Shaping a minibinder against a PadR transcription regulator

How does a helical protein grip a surface where a few hydrophobic side chains lie among charged and polar ones? Covering nonpolar groups is generally favorable, but every polar group taken out of water needs a new partner. That is the problem posed by a patch of strands, loops and helix ends on our target, a transcription regulator PadR N-terminal domain-containing protein from Bacillota.

The target sequence is: MAREKYQTLTEQMFYILICLKNEACGVDIMKMAAELTDGRVLIGPGTLYSLLDNFVKEKMIIETKTENRKKSYIITNLGEEMLEKEYRRLTKQKSDYEALVKGGGQDER

The starting minibinder, 86 residues long, is: GKEEEEREKRILARTAAEAARRMGFSEKQAEEARQAVANSDESTLKGALEPARKFFKKHGLSKKELQKLIKIFVDLYLRAQEALAQ

Backbone model:
Amino acid sequence: MAREKYQTLTEQMFYILICLKNEACGVDIMKMAAELTDGRVLIGPGTLYSLLDNFVKEKMIIETKTENRKKSYIITNLGEEMLEKEYRRLTKQKSDYEALVKGGGQDER
Amino acid sequence: GKEEEEREKRILARTAAEAARRMGFSEKQAEEARQAVANSDESTLKGALEPARKFFKKHGLSKKELQKLIKIFVDLYLRAQEALAQ
Repeated sequence: MAREKYQTLTEQMFYILICLKNEACGVDIMKMAAELTDGRVLIGPGTLYSLLDNFVKEKMIIETKTENRKKSYIITNLGEEMLEKEYRRLTKQKSDYEALVKGGGQDER
Repeated sequence: GKEEEEREKRILARTAAEAARRMGFSEKQAEEARQAVANSDESTLKGALEPARKFFKKHGLSKKELQKLIKIFVDLYLRAQEALAQ
């Protein structure tokens, strides 16, 4: 179901999964996503925990710890597959834009 | 049920032993890791990771090494679950 539900990932989803390649809690994820992107990707707590709940339901991440009501997660093999699939999709888009807009075999400038 | 719960406990305890081996611990220490998790009576991944962290931290794993252990433990557990589902 994850593969049908998440044929693409939003930018927030993409960075949440990257952050979870190592075990992390929600506060750490918000901090890391902002740091990794120099503030471009900011994830509010409500959005974050809604996405984490859905990712657990879809088996893309798994809960590994609860301490003082703070939950920690790590990415699963399925979650890594989804992350890699999105990476490949983005790479194709970048390549298409370069070939068809910026350059291509004909120099249209 | 109770049979599934006991199976989960065994899988988690064996996972601790295998994780210890992957981290370079001796067979004796791997068995001690298995017993630490088995004696906790934990039947969930989240539950079993607590005694596992405690055991490996006691045996000198750094914060970075514990992160590696958790990743190995989770990967082994999920592979065992996939094999069981077939």

All structures here are computed, and each effect reflects how a predicted interface is rated, with nothing measured. Each variant is built on the running best and compared with it. Residues belong to the binder unless identified as the target's.

1. What happens with Gln67→Met + Lys71→Arg, both in helix 4? The starting design has no reliably predicted position on the target, so neither old residue has contacts we can name. The pair is predicted to diminish binding. The variant finds no clear position either, which leaves the loss unexplained.

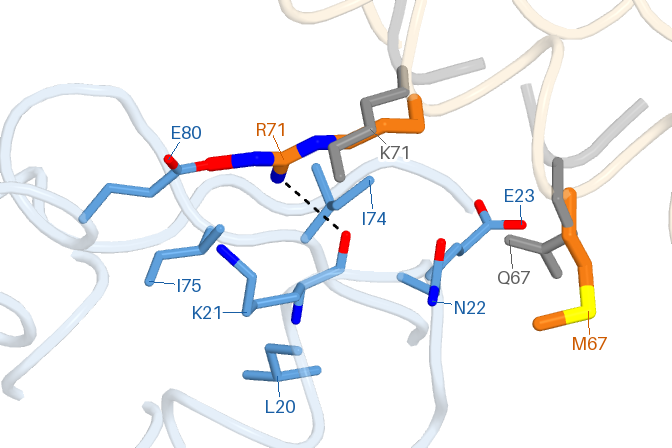
Gln67→Met + Lys71→Arg near target Asn22, Glu23, Ile74 and Glu80, with old side chains in gray, new ones in orange and target residues in blue. Dashes in these pictures mark polar contacts in a single prediction; the text counts only contacts that most of the models share.

2. How about Lys46→Ser + Glu50→Arg + Arg53→Trp, replacing charged residues of helix 3 that have no established partners? Binding is predicted to diminish. The mutations alter both charge and bulk, but the placement stays uncertain and we cannot say which matters.

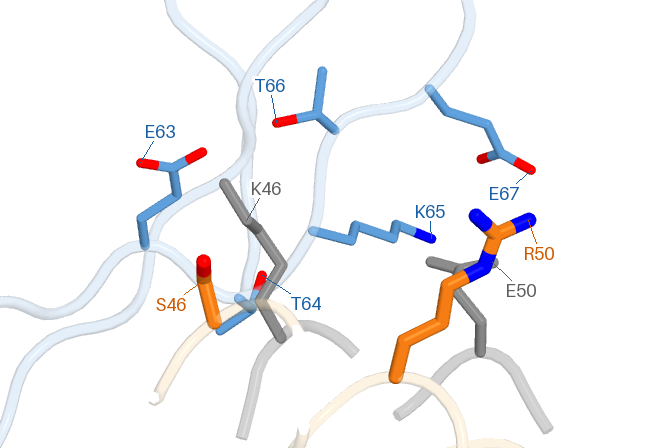
Lys46→Ser and Glu50→Arg beside the target stretch from Glu63 to Glu67.

3. Suppose we make only Arg53→Tyr, exchanging a positive side chain with no assigned contacts for an aromatic ring? This is predicted to diminish binding. The effect belongs to position 53, although there is still no trustworthy interface to interpret.

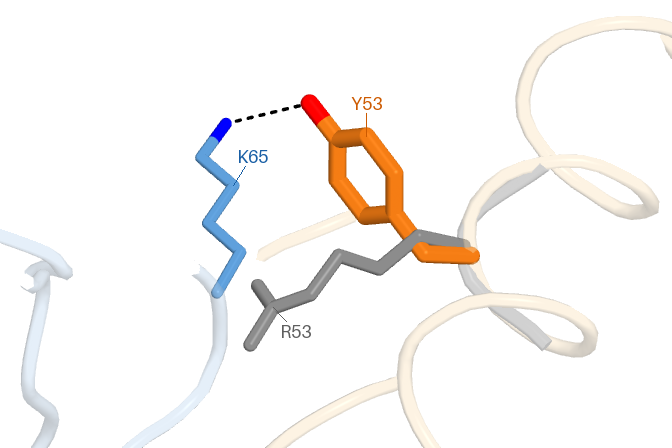
Arg53→Tyr near target Lys65, with the old binder laid onto the new pose.

4. What does Leu78→Tyr do in helix 4, where the leucine's partners are likewise unknown? The larger, more polar side chain is predicted to diminish binding. No dependable arrangement emerges to show why.

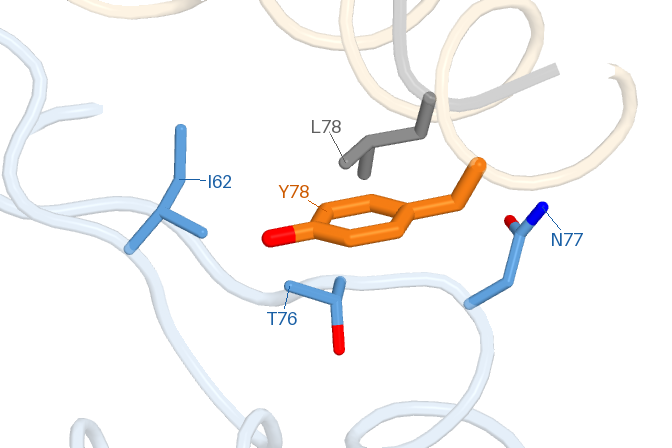
Leu78→Tyr with target Ile62, Thr76 and Asn77.

5. And if both helices change, through Lys46→Gln + Arg53→Leu + Lys71→Tyr, removing positive charges whose contacts are undefined? Predicted binding diminishes, and the binder remains without a settled position. The starting design is still the running best.

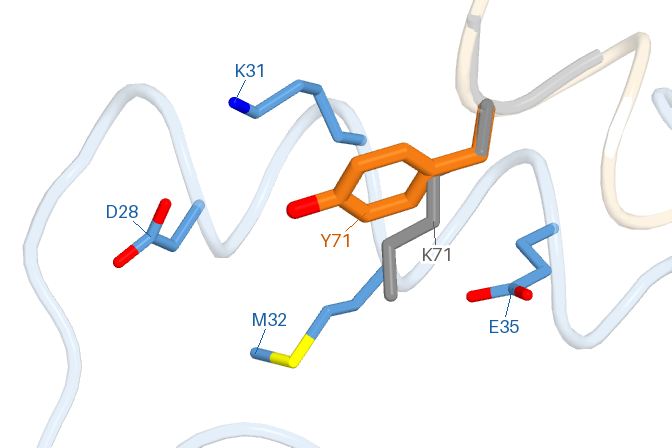
Lys71→Tyr near target Asp28, Lys31, Met32 and Glu35, with the old binder laid onto the new pose.

6. What should we expect from Leu45→Phe + Val74→Ser, which enlarges a helix 3 residue and shrinks a helix 4 residue, neither with known partners? The pair is predicted to boost binding and becomes the running best. The binder now takes a definite position, with Phe45 against target Ile62 and Thr64, and Ser74 grazing target Ile62, Thr64 and Ile74. Perhaps the ring supplies useful surface, or the smaller residue lets helix 4 approach the target's strands. This variant cannot separate the two.

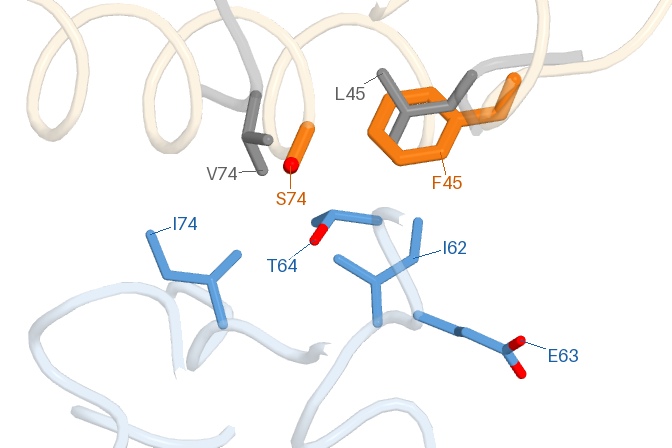
Leu45→Phe + Val74→Ser with target Ile62, Thr64 and Ile74.

7. Where does Lys46→His + Arg53→Lys + Lys71→Trp lead? Lys46 lies along target Glu63, Thr64 and Lys65, with a salt bridge to that glutamate and a hydrogen bond to target Thr66. Arg53 pairs with target Glu23 and hydrogen-bonds to the target's Thr64 backbone. Lys71 rests on target Ile74 and Ile75, bonds to target Asn77 and pairs with target Glu80. The variant is predicted to diminish binding greatly, and its placement becomes uncertain. Disturbing so much charge pairing is a plausible cause, though no single mutation can be blamed.

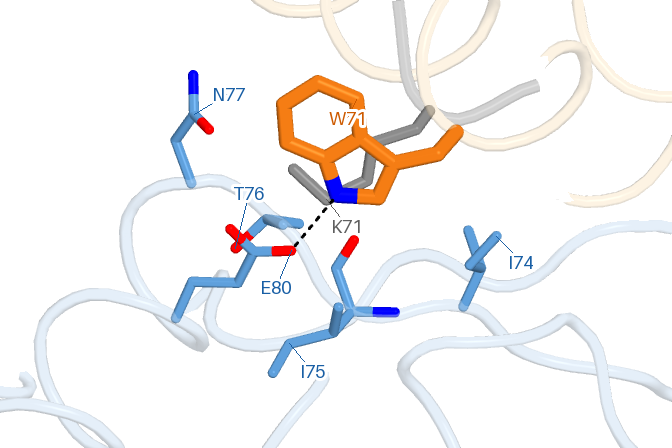
Lys71→Trp with target Ile74, Ile75, Asn77 and Glu80.

8. What of Arg53→Phe + Ser74→Gln, given the arginine's bonds to target Glu23 and Thr64 and the serine's light contact with the target's strands? Binding is predicted to diminish sharply, with no reliable docking left. Phenylalanine cannot reproduce the arginine's polar bonds, and glutamine may be too long for the serine's space. Either could be responsible.

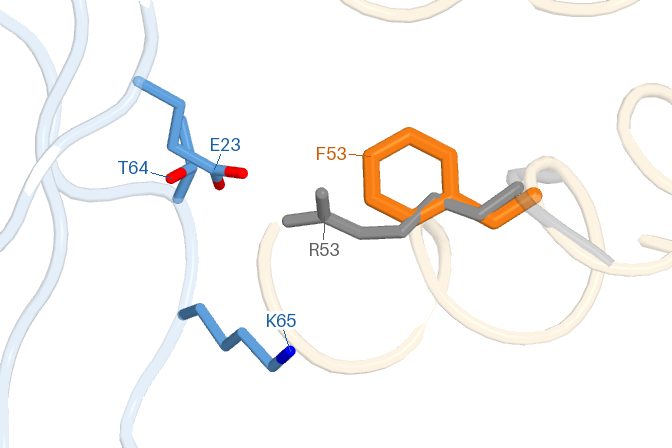
Arg53→Phe near target Glu23, Thr64 and Lys65, with the variant laid onto the earlier design's pose.

9. Phe45 covers target Ile62 and Thr64, while Leu78 sits against target Ile62 and Thr76, so how does Phe45→Asp + Leu78→Lys fare? It is predicted to diminish binding severely, and the complex loses its defined arrangement. Both mutations put charges beside the same target isoleucine, where they would probably give up water with little in return.

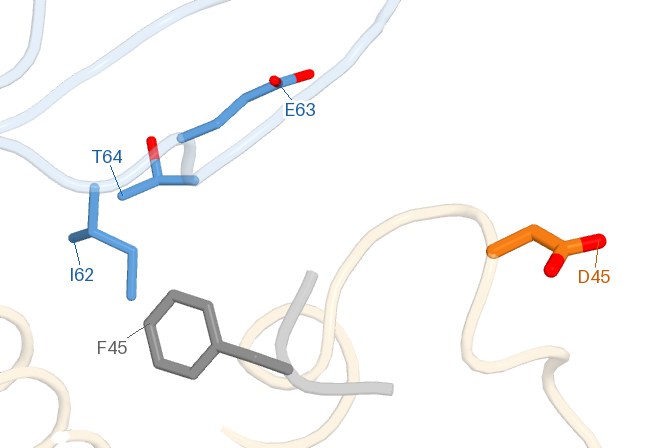
Phe45→Asp near target Ile62, Glu63 and Thr64, with the variant laid onto the earlier design's pose.

10. What follows from Arg53→Lys + Ile70→Tyr, which keeps a positive charge opposite target Glu23 and enlarges a helix 4 residue resting on target Ile74? Predicted binding diminishes greatly, and the binder can no longer be placed with confidence. Lysine may be unable to bridge the target's glutamate and backbone as arginine's forked tip does, or tyrosine may crowd the interface.

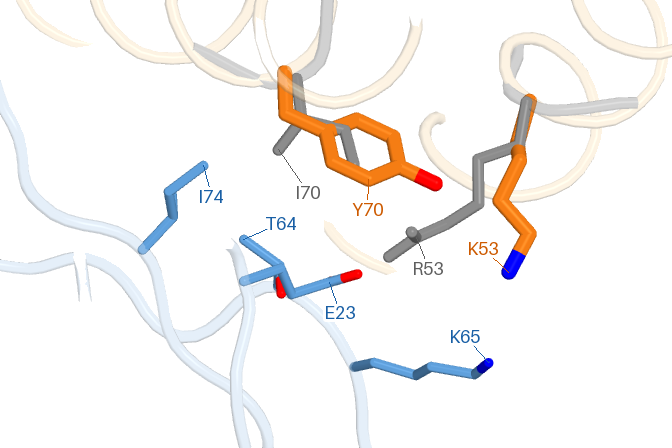
Arg53→Lys + Ile70→Tyr near target Glu23, Thr64 and Ile74, with the variant laid onto the earlier design's pose.

11. What about Phe73→Met, at a helix 4 position with no consistent target contact? The mutation is predicted to boost binding and is carried forward. Methionine makes no lasting contact either, and Phe45 loses its contact with target Thr64, so the interface does not explain the gain. A change in the binder's internal packing is one possibility.

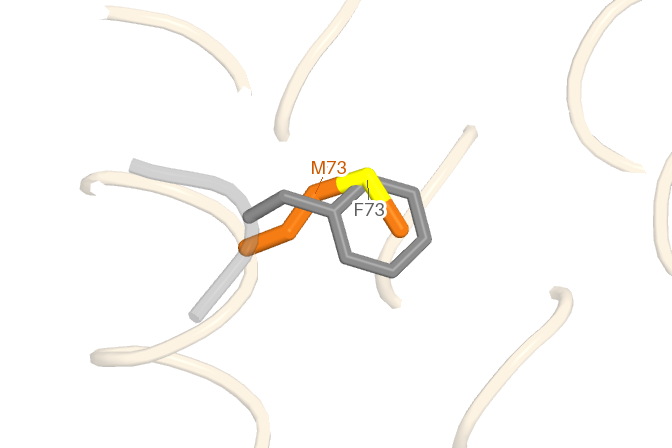
Phe73→Met, with no target residue close enough to be drawn.

12. Gln67 only brushes target Asn22, Glu23 and Ile74, so what comes of Gln67→Leu? Leucine is predicted to diminish binding. It settles against target Asn22 and Ile74, while Lys71 loses contact with target Ile75. The target's polar loop may prefer a neighbor capable of hydrogen bonding, even over one that packs more closely.

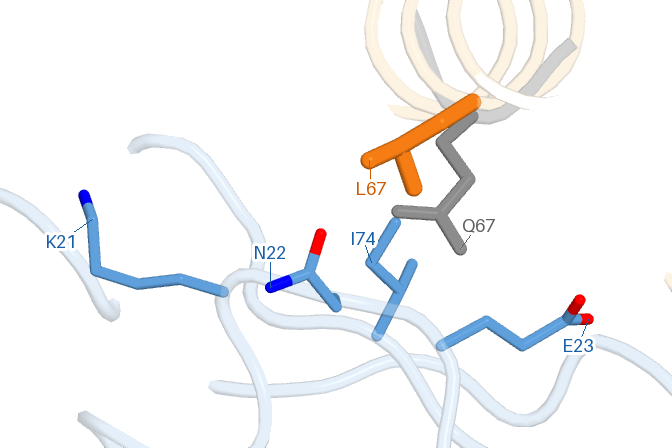
Gln67→Leu with target Lys21, Asn22, Glu23 and Ile74.

13. How does the design respond to Lys46→Pro, when the lysine runs along target residues Glu63 to Thr66, forming a salt bridge with the first and a hydrogen bond with the last? Binding is predicted to diminish. Proline touches only target Glu63 and Thr64, although Asp75 gains a hydrogen bond to the target's Asn77 backbone. With these neighboring residues, proline apparently does not make up for the lysine's lost interactions.

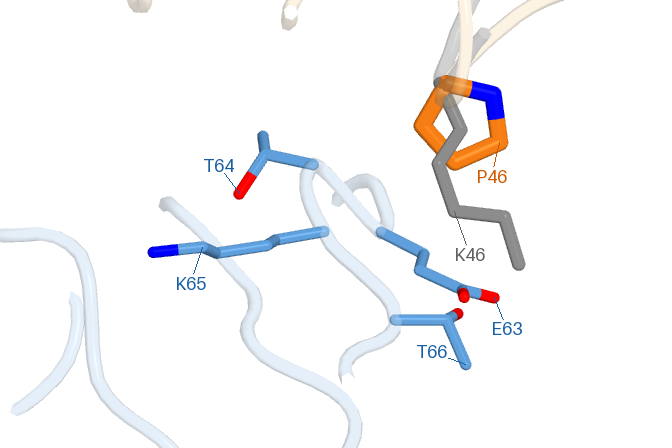
Lys46→Pro with target Glu63, Thr64, Lys65 and Thr66.

14. What is the effect of Ile70→Met, exchanging one hydrophobic residue for another against target Ile74? It is predicted to diminish binding steeply, leaving no dependable placement. Taken with the earlier tyrosine variant, this suggests that isoleucine's compact, branched shape matters as well as its hydrophobicity.

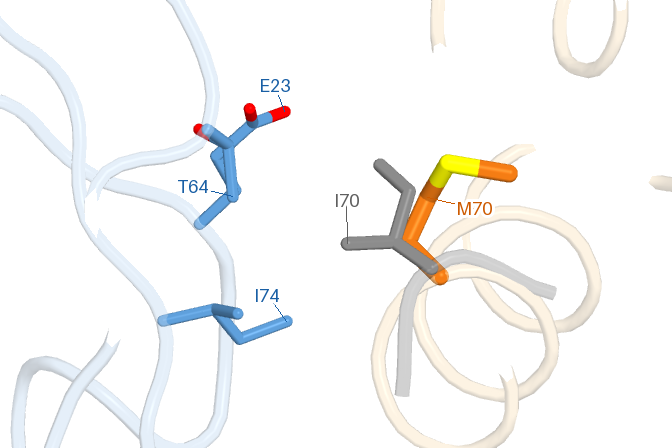
Ile70→Met with target Glu23, Thr64 and Ile74.

15. How does Arg53→Tyr behave in the present background, where the arginine bonds to target Glu23 and the target's Thr64 backbone but also lies near the like charge of target Lys65? The mutation is predicted to diminish binding greatly, and the docking becomes unreliable. Any relief from repulsion seems small beside the loss of the arginine's bonds.

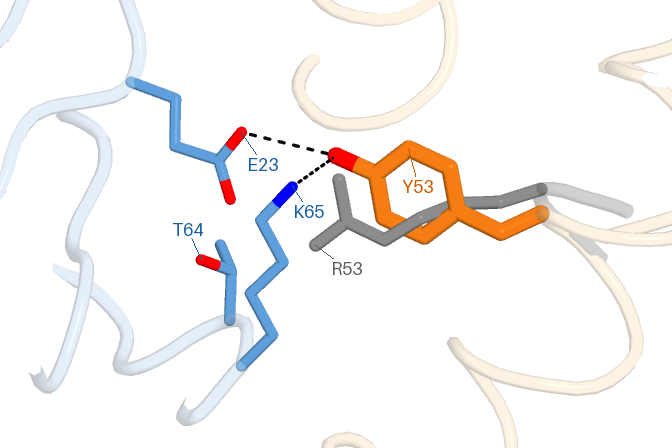
Arg53→Tyr with target Glu23, Thr64 and Lys65.

16. What do we get from Leu69→Met + Asp75→Asn in helix 4, where Leu69 has no regular target partner and Asp75 touches and hydrogen-bonds to target Asn77? Together they are predicted to boost binding, giving a new running best. Met69 stays out of steady contact, while Asn75 keeps the aspartate's interactions and adds contact with target Thr76 and a hydrogen bond to the target's Asn77 backbone. Lys71 leaves target Ile75 and bonds to the backbone of target Lys21, despite their like charges. The amide's ability to donate hydrogen bonds may explain the gain, but Met69 could also contribute.

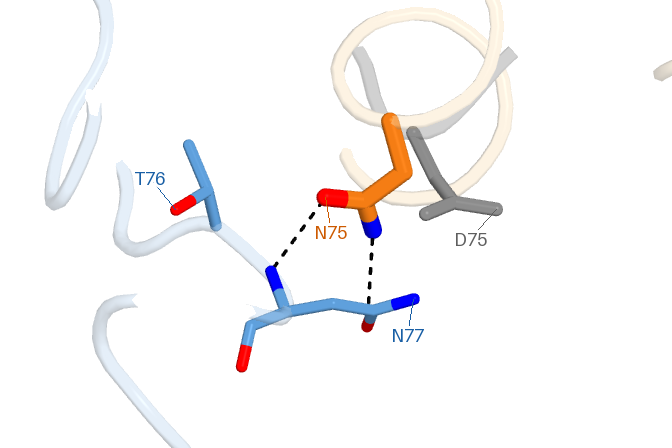
Asp75→Asn with target Thr76 and Asn77.

17. And what does an amide do in Arg53→Asn, where the arginine still links target Glu23 to the target's Thr64 backbone? Predicted binding diminishes sharply, and no well-defined complex remains. Asparagine is neutral and probably too short to span these partners. As with tyrosine, a capacity for hydrogen bonding appears insufficient without arginine's charge and reach.

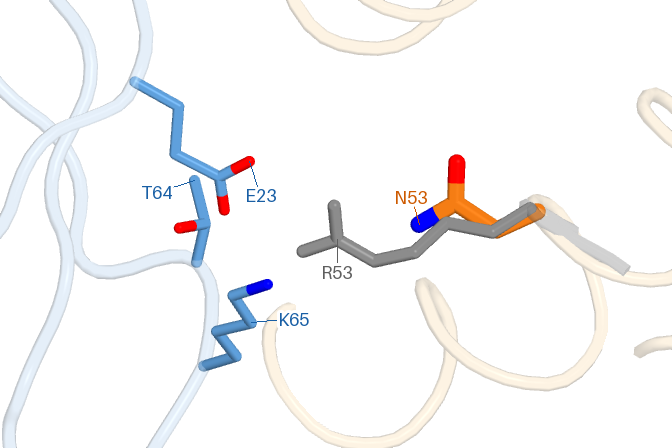
Arg53→Asn with target Glu23, Thr64 and Lys65.

18. How does Phe45→Leu + Lys46→Pro + Ser74→Ala turn out? Phe45 rests on target Ile62, Lys46 retains its bonds to target Glu63 and Thr66, and Ser74 skims target Ile62 and Ile74. The combination is predicted to boost binding, and all three mutations are kept. Leu45 still covers target Ile62, Pro46 lies along target Glu63, Thr64 and Lys65, and Ala74 touches as lightly as serine did. Alanine may suit the target's isoleucines better, and proline may fit near the start of helix 3 once its neighbor changes. Proline alone was unfavorable, so its companions either offset that cost or remove it.

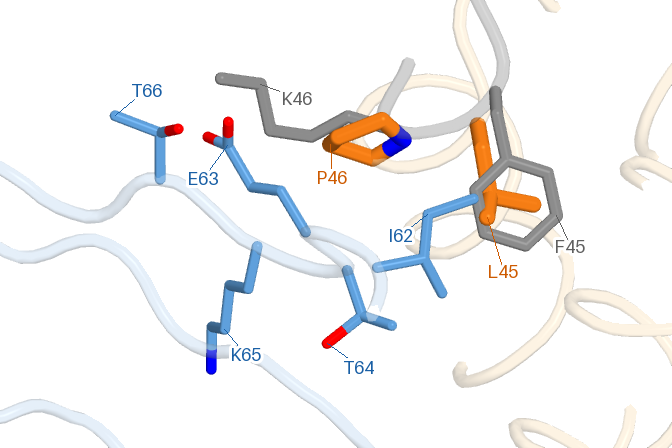
Phe45→Leu and Lys46→Pro beside the target stretch from Ile62 to Thr66.

19. What results from Pro46→Leu + Gln67→His, with the proline on target Glu63, Thr64 and Lys65, and the glutamine now against target Asn22 and Glu23, bonded to the latter's backbone? The pair is predicted to diminish binding greatly. Both new residues preserve those contacts, His67 also reaches target Ile74, and Ala74 presses onto target Ile62. However, Ile70 loses target Ile74 and Leu78 loses target Ile62. A shift of helix 4 that spoils hydrophobic packing is a likely reason, though either mutation might cause it.

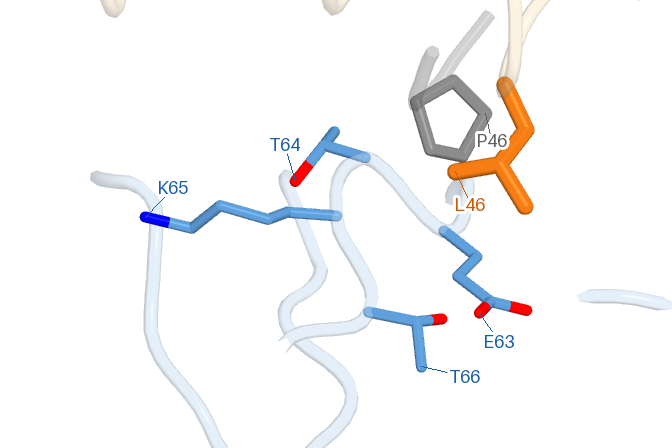
Pro46→Leu with target Glu63, Thr64, Lys65 and Thr66.

The best design overall is variant 18, with this sequence: GKEEEEREKRILARTAAEAARRMGFSEKQAEEARQAVANSDESTLPGALEPARKFFKKHGLSKKELQKMIKIMANLYLRAQEALAQ

It differs from the start by Lys46→Pro + Leu69→Met + Phe73→Met + Val74→Ala + Asp75→Asn, position 45 having returned to leucine. Together these mutations are predicted to boost binding greatly, and the interface is modelled with confidence.

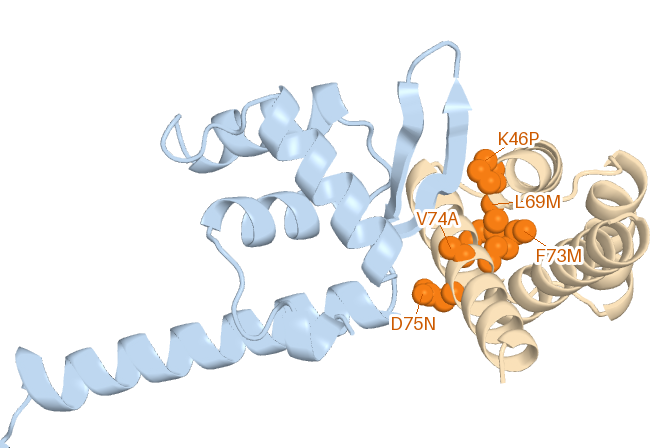
The whole final complex, with the target in pale blue, the binder in pale orange and side chains that differ from the start as orange spheres.

What, then, does this target want from a binder? The predictions favor a closely fitted hydrophobic center on its strands. Leu45, Tyr77 and Leu78 gather around target Ile62, Leu49 covers target Thr64, and the branched Ile70 meets target Thr64 and Ile74. A small residue appears to suit position 74. Proline serves at 46 in the company of Leu45 and Ala74, and methionine is favored at 73 for reasons the contacts do not reveal.

Around that center, the predictions favor well-matched polar side chains. The clearest case is arginine at 53, joining target Glu23 to the target's Thr64 backbone. Gln67 bonds to the target's Glu23 backbone, Lys71 pairs with target Glu80, and Asn75 bonds to target Asn77, although positions 71 and 75 are never changed alone. The predictions argue against replacing Arg53, reshaping Ile70 or putting leucine at 67. Less directly, through combined mutations, they also discourage charges beside target Ile62, a long side chain at 74, and leucine at 46 together with histidine at 67.